# Fitting an antibody to an XRE family regulator, swap by swap

The target is an XRE family transcriptional regulator from Lacticaseibacillus, or possibly one domain of it. The site is a patch of helices and adjoining loops, and the binder is an antibody Fv.

Target sequence: MIDAAPKMILLRGLQMDNYDKARKVLQSMALSKIAQETGISIGQIWHYRDRYEGIQKAPPAYVERIASLYRKKRV

Starting design: VH: EVQLVESGGGLVQPGGSLRLSCAASGYTFSLSSIHWVRQAPGKGLEWVARVEIGDGSTSYNQKFKGRFTLSVDNSKNTAYLQMNSLRAEDTAVYYCARVDIDWWGQGTLVTVSS VL: DIQMTQSPSSLSASVGDRVTITCRSSQSLQDSNGDSLLHWYQQKPGKAPKLLIYTASHLLSGVPSRFSGSGSGTDFTLTISSLQPEDFATYFCSQEYGDPYTFGQGTKVEIK

Co-folded model of the target and the binder:
């Protein structure tokens, strides 16, 4: 059972990257545009911006959809 | 923490020009937008304009079209409001606000007077 | 443009009073998901406005629970259940449903 540590590190890195990207999008991008692009209600998007821990409780698919917007806005 | 700092206000004669600056920090400026909102002394709030930083698109309150122009310097995380052909009724505190108008700067006073 | 009408323009109240401010829009602010794009701001003299309530009824974190918002579509209400000394300010509603964004004329809450 020697390989558990590398797998745990990899999983933590992947989760932190998507949550970090989603938080940057939530703190920066127009919430109406996030709602339009993700299909998530704007009221829910406001909740995710408002609190650090809001996005941590979001469905993983929502986190992934929000995080994907981080890359698309470089001209 | 989010910060917006306006500058460039001052006293100007009618017909003159000023350029206001809004320096932003604490979030990803290039994904976002900047709004300008003004408030004449003792009066309410009036939305002036918005620039979407990522694609450069702008929206102006038609009341100001042709006199006010937005621009952006992404390397400095700064938006500018160029105000031309100023009139006495343009006297106000000018605020910048970030996306969704959820965070405001401290404001900069523009006084247009002979 | 979407017109935003607040009532009253000013009021006088004592600490502990219940205060109610209304905001009416000239057209519905409700989007296809049922969210009303109406916000409430507080402004103290010499300061920038501060967001209190987003999408009609949701308190921004850190805003005291004595503040509440209600309404949908065209008719909205801000309530302060028990007025405190720090609540004497001017309150604005705003719509971000359509350009140009517009504000109510404001309601000044003064000490009686």
């Amino acid at each position: 059972m020697i390989d558990a540590a590398p797998k745990m590190i990899l999983l933590r890195g992947l989760q932190m990257d998507n949550y970090d990207k989603a938080r940057k999008v939530l703190q920066s991008m127009a919430l109406s545009k996030i709602a339009q692009e993700t299909g998530i209600s704007i009221g829910q998007i406001w909740h995710y911006r408002d609190r650090y821990e809001g996005i941590q409780k979001a469905p993983p698919a929502y986190v992934e959809r929000i995080a994907s917007l981080y890359r698309k806005k470089r001209v | 923490e989010v910060q917006l700092v306006e500058s460039g206000g001052g006293l100007v004669q009618p017909g003159g020009s000023l350029r206001l600056s809004c320096a932003a920090s604490g979030y990803t400026f290039s994904l976002s937008s900047i709004h300008w909102v003004r408030q004449a002394p003792g009066k309410g709030l009036e939305w002036v304009a918005r620039v979407e930083i990522g694609d450069g698109s702008t929206s102006y309150n038609q009341k100001f079209k042709g006199r006010f122009t937005l621009s952006v310097d992404n390397s400095k995380n700064t938006a500018y409001l160029q105000m031309n052909s100023l009139r006495a009724e343009d006297t106000a505190v000018y605020y910048c606000a970030r996306v969704d108008i959820d965070w405001w700067g401290q404001g900069t006073l523009v006084t247009v007077s002979s | 443009d979407i017109q935003m009408t607040q009532s009253p323009s000013s009021l006088s109240a004592s600490v502990g009073d219940r205060v109610t401010i209304t905001c009416r829009s000239s057209q519905s602010l409700q989007d296809s998901n049922g969210d009303s794009l109406l916000h409430w701001y507080q402004q103290k003299p010499g300061k920038a406005p501060k967001l209190l309530i987003y999408t009609a009824s949701h308190l921004l974190s850190g805003v005291p629970s004595r503040f509440s918002g209600s309404g949908s579509g065209t008719d909205f209400t801000l309530t302060i259940s028990s007025l405190q000394p720090e609540d004497f300010a001017t309150y604005f509603c705003s719509q971000e449903y359509g350009d140009p964004y517009t504000f109510g004329q404001g309601t000044k809450v003064e000490i009686k």

Numbering runs sequentially along each chain. All structures and outcomes here are model predictions, so experiments might tell a different story. Each design is built on the running best, initially the starting design, and compared with it.

## Light-chain Y54I + L60F

What happens with light-chain Y54I + L60F? The pair is computed to be unfavorable. Framework position 54 moves from target Trp46 to target Leu31, while position 60 in CDR-L2 leaves target Asp50 for Trp46, and the antibody shifts. The new ring may be a poor substitute for the one removed, though neither swap is tested alone.

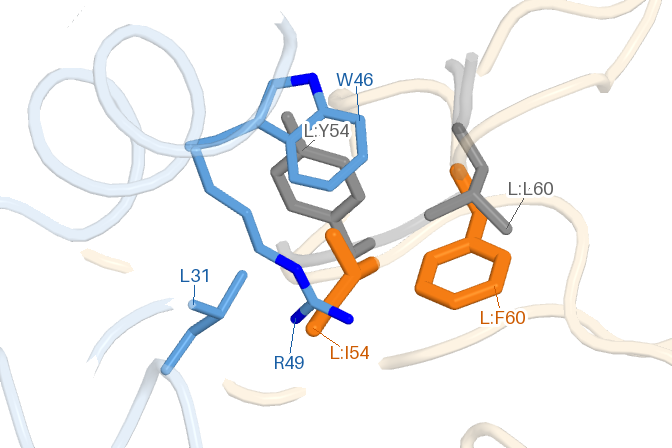
Light-chain Y54I + L60F near target Leu31, Trp46 and Arg49, with the old binder laid onto the new pose, old side chains gray, new ones orange and target residues blue. In every panel, a dashed line is a polar contact in that particular model; the text follows the consensus of the predictions, so the two can differ.

## Heavy-chain Y27H + L31T, light-chain Y54R

How does heavy-chain Y27H + L31T fare with light-chain Y54R? This design is computed to be strongly unfavorable. Originally, both CDR-H1 residues rest against target Ser28, heavy-chain Leu31 also meets target Tyr70, and light-chain Tyr54 lies against target Trp46. The variant has no reliable pose, but making three packing residues more polar plausibly costs hydrophobic contact.

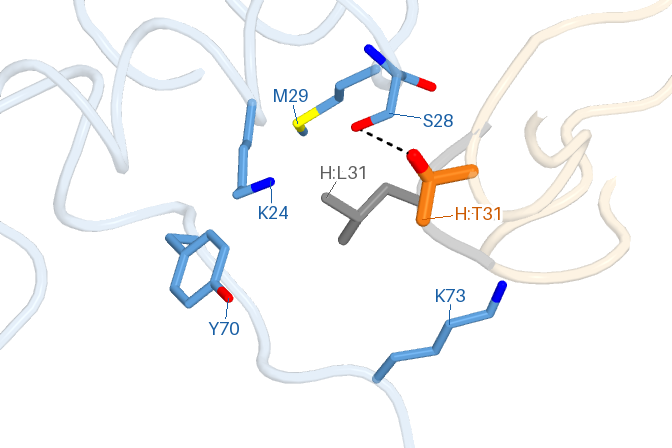
Heavy-chain L31T beside target Ser28, Met29 and Tyr70.

## Heavy-chain V99L, light-chain L37F

What about heavy-chain V99L with light-chain L37F? The result is computed to be unfavorable. In the running best, Val99 in CDR-H3 touches target Ala30, and Leu37 in CDR-L1 touches target Ile42. Both replacements are hydrophobic but larger, so crowding is possible, although the new complex is too uncertain to show it.

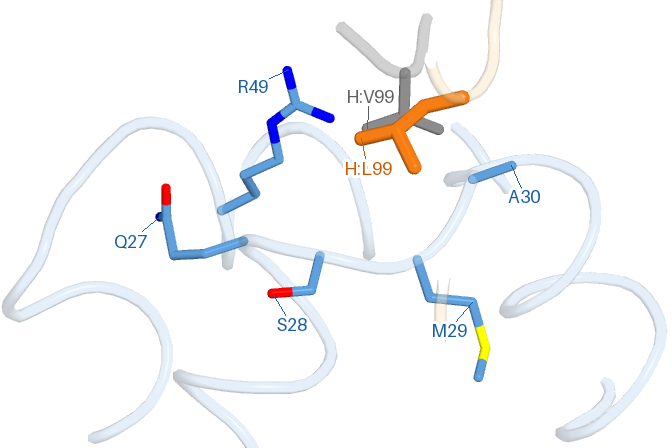
Heavy-chain V99L near target Ser28, Met29 and Ala30.

## Heavy-chain S32D + D102N

Does heavy-chain S32D + D102N help? No, it is computed to be unfavorable. Ser32 in CDR-H1 starts with a hydrogen bond to the backbone of target Ser28, while Asp102 in CDR-H3 meets target Trp46 and forms a salt bridge with target Arg49. No dependable pose emerges, but neutral Asn cannot preserve that charge pair, which may contribute.

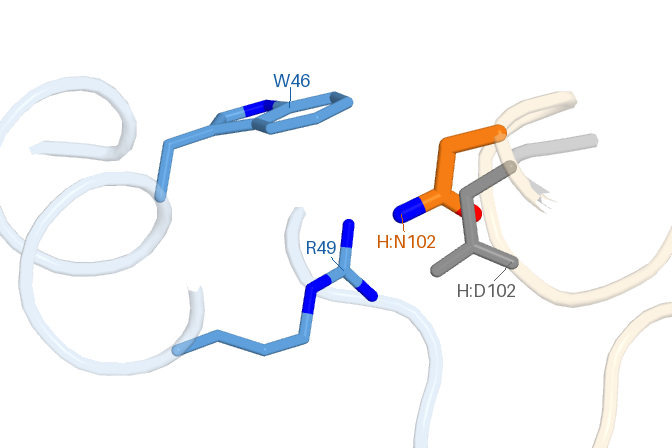
Heavy-chain D102N with target Trp46 and Arg49.

## Heavy-chain S32A, light-chain L59Y

What comes of heavy-chain S32A with light-chain L59Y? Together they are computed to be unfavorable. Ala32 lacks the hydroxyl that bonds to target Ser28. Position 59 in CDR-L2, previously just grazing target Asp50, gains a backbone hydrogen bond to target Trp46.

As the antibody shifts, heavy-chain Asp100 gains a bond to target Ser32 but loses its packing on target Leu31 and Trp46 and its salt bridge to Arg49. The losses may outweigh the gains.

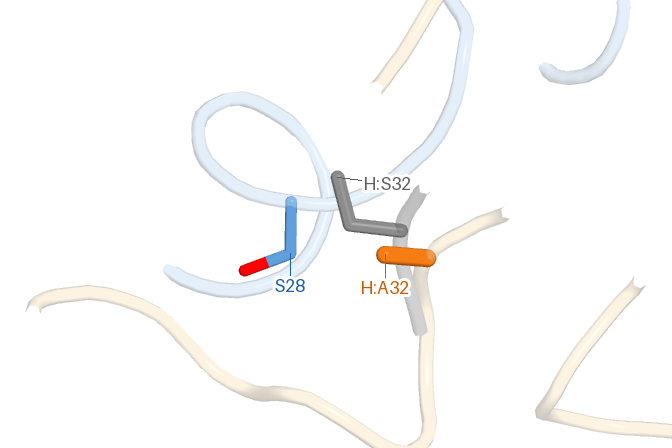
Heavy-chain S32A beside target Ser28.

## Heavy-chain S33I + D100R

How does the interface take heavy-chain S33I + D100R? The combination is computed to be highly unfavorable. Ser33 in CDR-H1 only brushes target Ser28, but Asp100 in CDR-H3 bonds to the backbone of target Leu31, packs against it and Trp46, and pairs with target Arg49. A long, positive side chain probably suits this spot badly, though there is no trustworthy pose to confirm it.

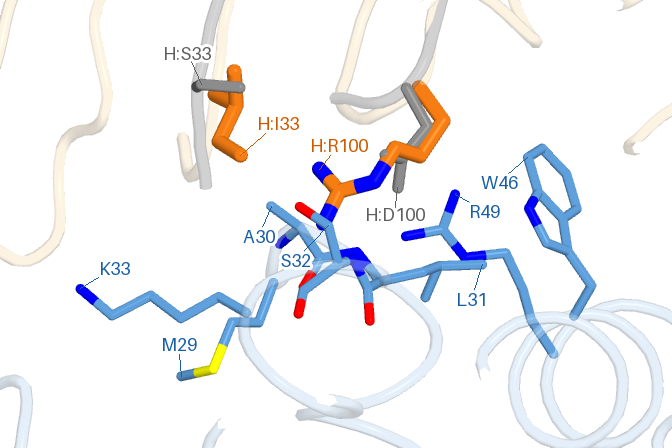
Heavy-chain S33I + D100R laid onto the earlier pose, near target Leu31, Ser32, Trp46 and Arg49.

## Heavy-chain D102W, light-chain H39L + S61H

Where does heavy-chain D102W lead alongside light-chain H39L + S61H? The design is computed to be unfavorable. Trp102 lies against target Trp46 and Arg49 but gives up the salt bridge. Leu39 in CDR-L1 keeps the histidine's contact with Trp46, and position 61 in CDR-L2 trades hydrogen bonding with target Asp50 for target Arg51. Packing may not replace charge pairing, although a shifted pose complicates that reading.

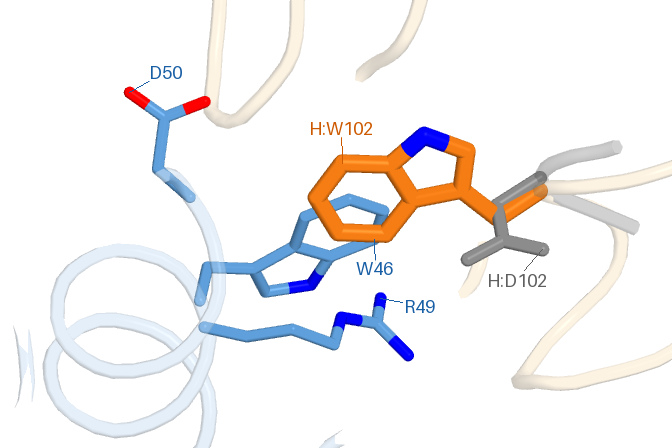
Heavy-chain D102W with target Trp46, Arg49 and Asp50.

## Heavy-chain S32Q + D100L, light-chain D35L

What is the effect of heavy-chain S32Q + D100L with light-chain D35L? It is computed to be strongly unfavorable. All three original residues hydrogen-bond to the target's backbone: Ser32 at Ser28, Asp100 at Leu31, and Asp35, in CDR-L1, at Ile42 and Gly43. Leucine side chains cannot make such bonds, a plausible cost, though the variant cannot be placed with confidence.

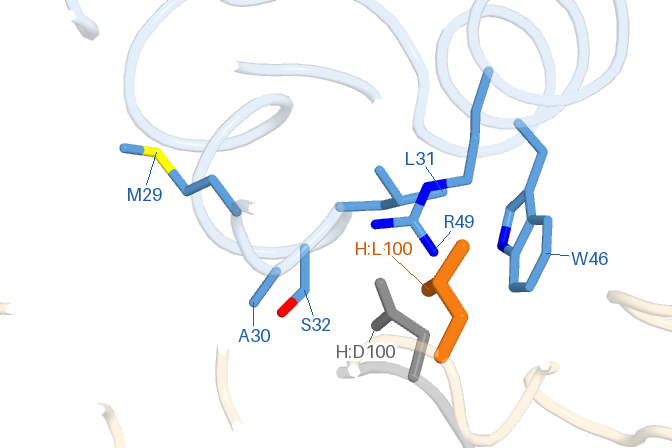
Heavy-chain D100L laid onto the earlier pose, near target Ala30, Leu31, Trp46 and Arg49.

## Heavy-chain V99N + D102E

How does heavy-chain V99N + D102E compare? It is computed to be strongly favorable and becomes the running best. Where Val99 only packs against target Ala30, Asn99 also reaches target Met29 and hydrogen-bonds to the backbone of target Ser28. Glu102 keeps the salt bridge to target Arg49 while leaving Trp46.

The pose adjusts too. Heavy-chain Asp100 leaves target Trp46 and bonds to target Ser32, heavy-chain Leu31 gains target Met29, and heavy-chain Ser32 releases target Ser28. Asn99 seems to take over that backbone bond, but the credit belongs to the pair of swaps.

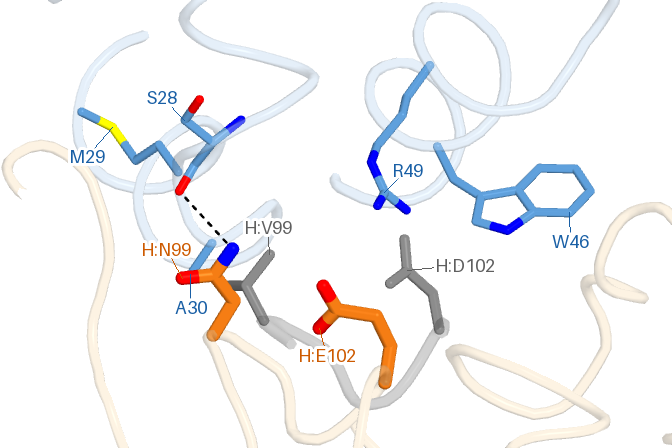
Heavy-chain V99N + D102E with target Ser28, Met29, Ala30, Trp46 and Arg49.

## Heavy-chain T28N + S32Y

What does heavy-chain T28N + S32Y do on this background? The change is computed to be very unfavorable. In the running best, Thr28 in CDR-H1 bonds through its backbone to target Ser28, which heavy-chain Ser32 now scarcely reaches. A bulky tyrosine or an altered loop shape could disturb this fit, but without a reliable pose the cause stays open.

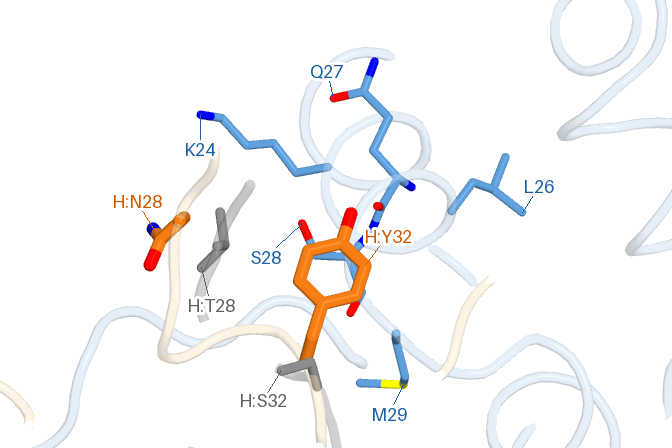
Heavy-chain T28N + S32Y laid onto the earlier pose, near target Gln27, Ser28 and Met29.

## Heavy-chain S32N, light-chain H58Y

And heavy-chain S32N with light-chain H58Y? This pairing is computed to be strongly unfavorable. Asn32 restores a hydrogen bond to the backbone of target Ser28. However, His58 in CDR-L2 rests on target Trp46 in the running best, and Tyr58 finds no stable partner. That loss may matter, and an added hydrogen bond evidently does not guarantee a better design.

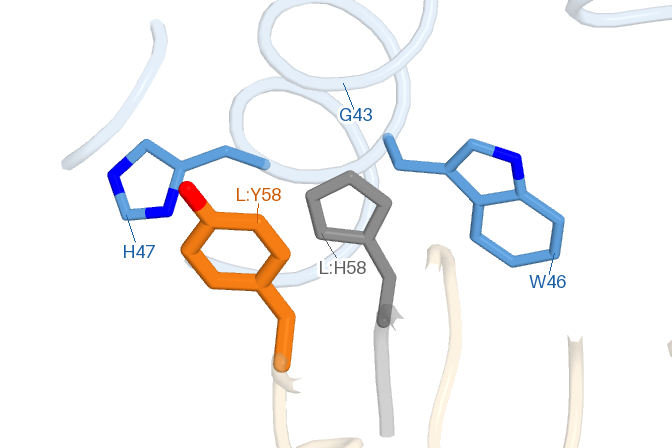
Light-chain H58Y with target Gly43, Trp46 and His47.

## Light-chain D35E + Y54F

Does light-chain D35E + Y54F help? Yes, it is computed to be favorable, and both swaps join the running best. Glu35 stays against target Ile42 but drops the aspartate's bond to its backbone. Phe54 covers target Leu31, Ile42 and Trp46 just as Tyr54 does, suggesting that this hydrophobic patch has no need of the hydroxyl. The local contacts do not clearly explain the gain, though light-chain Glu96 in CDR-L3 picks up a hydrogen bond to target Ser32.

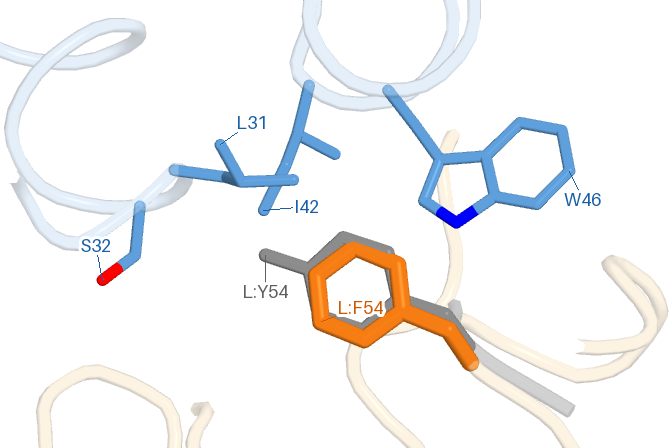
Light-chain Y54F with target Leu31, Ser32, Ile42 and Trp46.

## Heavy-chain E52T, light-chain D31I

What follows from heavy-chain E52T with light-chain D31I? The outcome is computed to be highly unfavorable. Position 52 in CDR-H2 loses a marginal contact with target Lys33, and position 31 in CDR-L1 only skims target Ile42 before and after. Those contacts hardly explain so large an effect.

The cause may be indirect. Heavy-chain Asp100 loses packing on target Leu31, as do light-chain Asn33 and Leu37 on target Ser41 and Ile42, although light-chain Glu35 gains contacts along target Ser41 to Gly43.

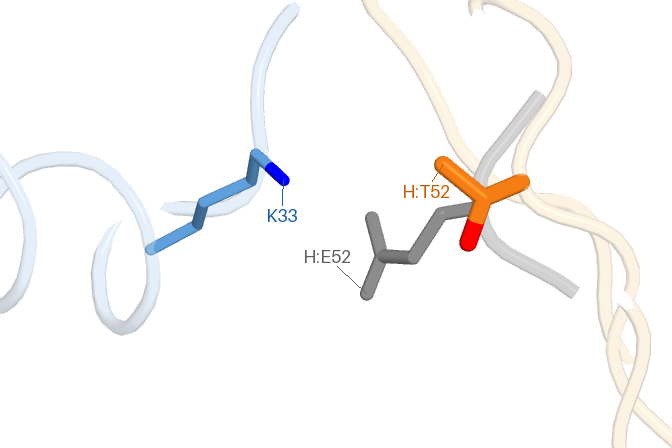
Heavy-chain E52T with target Lys33.

## Heavy-chain S30R + E102D, light-chain H58R

How does heavy-chain S30R + E102D do with light-chain H58R? The trio is computed to be favorable and is carried forward. Ser30 in CDR-H1 hardly reaches target Lys73, whereas the longer Arg30 hydrogen-bonds to the backbone of target Arg71. Glu102 has only a faint contact with target Arg49 by this stage, and returning to Asp restores the salt bridge. Arg58 keeps the histidine's packing on target Trp46 and adds Gly43. Any of the three could contribute.

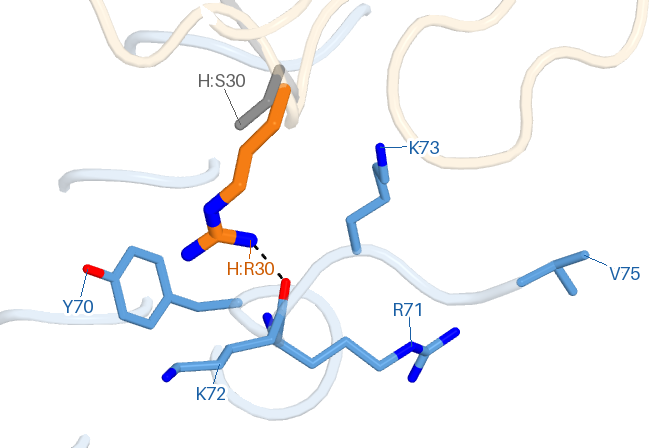
Heavy-chain S30R near target Tyr70, Arg71, Lys72 and Lys73.

## Heavy-chain D102Q, light-chain L59V

What happens with heavy-chain D102Q and light-chain L59V? The design is computed to be unfavorable. Gln102 hydrogen-bonds to target Arg49 in place of the salt bridge, and heavy-chain Tyr27 loses its packing on target Ser28. Position 59 remains at the fringe of target Trp46, so the missing charge is the likelier explanation.

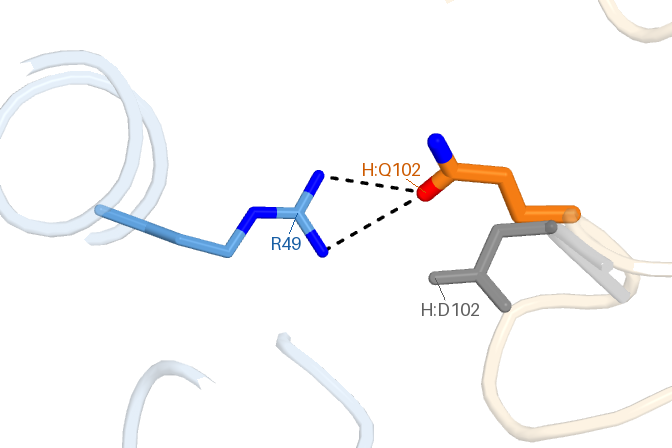
Heavy-chain D102Q with target Arg49.

## The overall best design

The best design carries heavy-chain S30R + V99N and light-chain D35E + Y54F + H58R, with heavy-chain position 102 back at its original Asp. Relative to the start, this set is computed to be strongly favorable, and its interface is predicted with confidence.

Final design: VH: EVQLVESGGGLVQPGGSLRLSCAASGYTFRLSSIHWVRQAPGKGLEWVARVEIGDGSTSYNQKFKGRFTLSVDNSKNTAYLQMNSLRAEDTAVYYCARNDIDWWGQGTLVTVSS VL: DIQMTQSPSSLSASVGDRVTITCRSSQSLQDSNGESLLHWYQQKPGKAPKLLIFTASRLLSGVPSRFSGSGSGTDFTLTISSLQPEDFATYFCSQEYGDPYTFGQGTKVEIK

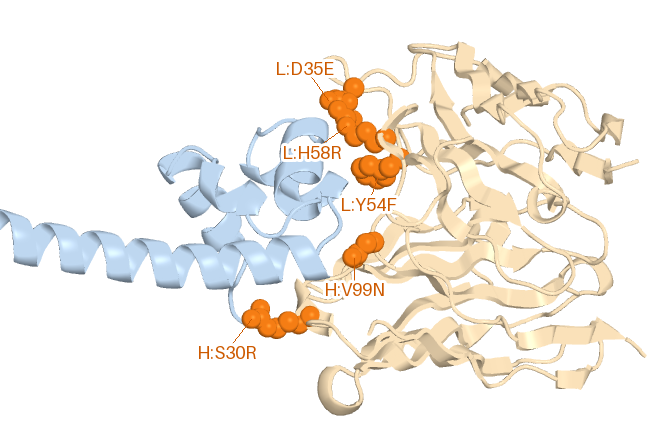
The whole final complex, with the target pale blue, the binder pale orange and side chains that differ from the start as orange spheres.

## What this target wants from a binder

The predictions favor polar CDR-H3 side chains that hydrogen-bond to the target's backbone between Gln27 and Ser32: heavy-chain Arg98, Asn99 and Asp100. They also favor an acid at heavy-chain position 102, facing target Arg49. In CDR-H1, Leu31 supplies hydrophobic packing against target Val25, Met29 and Tyr70, while the long Arg30 reaches the backbone of target Arg71.

On the light-chain side, they favor an aromatic ring at position 54 over target Leu31, Ile42 and Trp46. Around it, Glu35 and Leu37 meet target Ile42, and His or Arg at position 58 stays against target Trp46.

The swaps to avoid, by these predictions, are those that remove the acid at heavy-chain position 100 or 102 or the ring at light-chain position 54. Every design that replaces heavy-chain Ser32 also falls behind, as does the one that removes the peripheral acids heavy-chain Glu52 and light-chain Asp31. Because all the swaps come in combinations, each single-position preference remains an inference.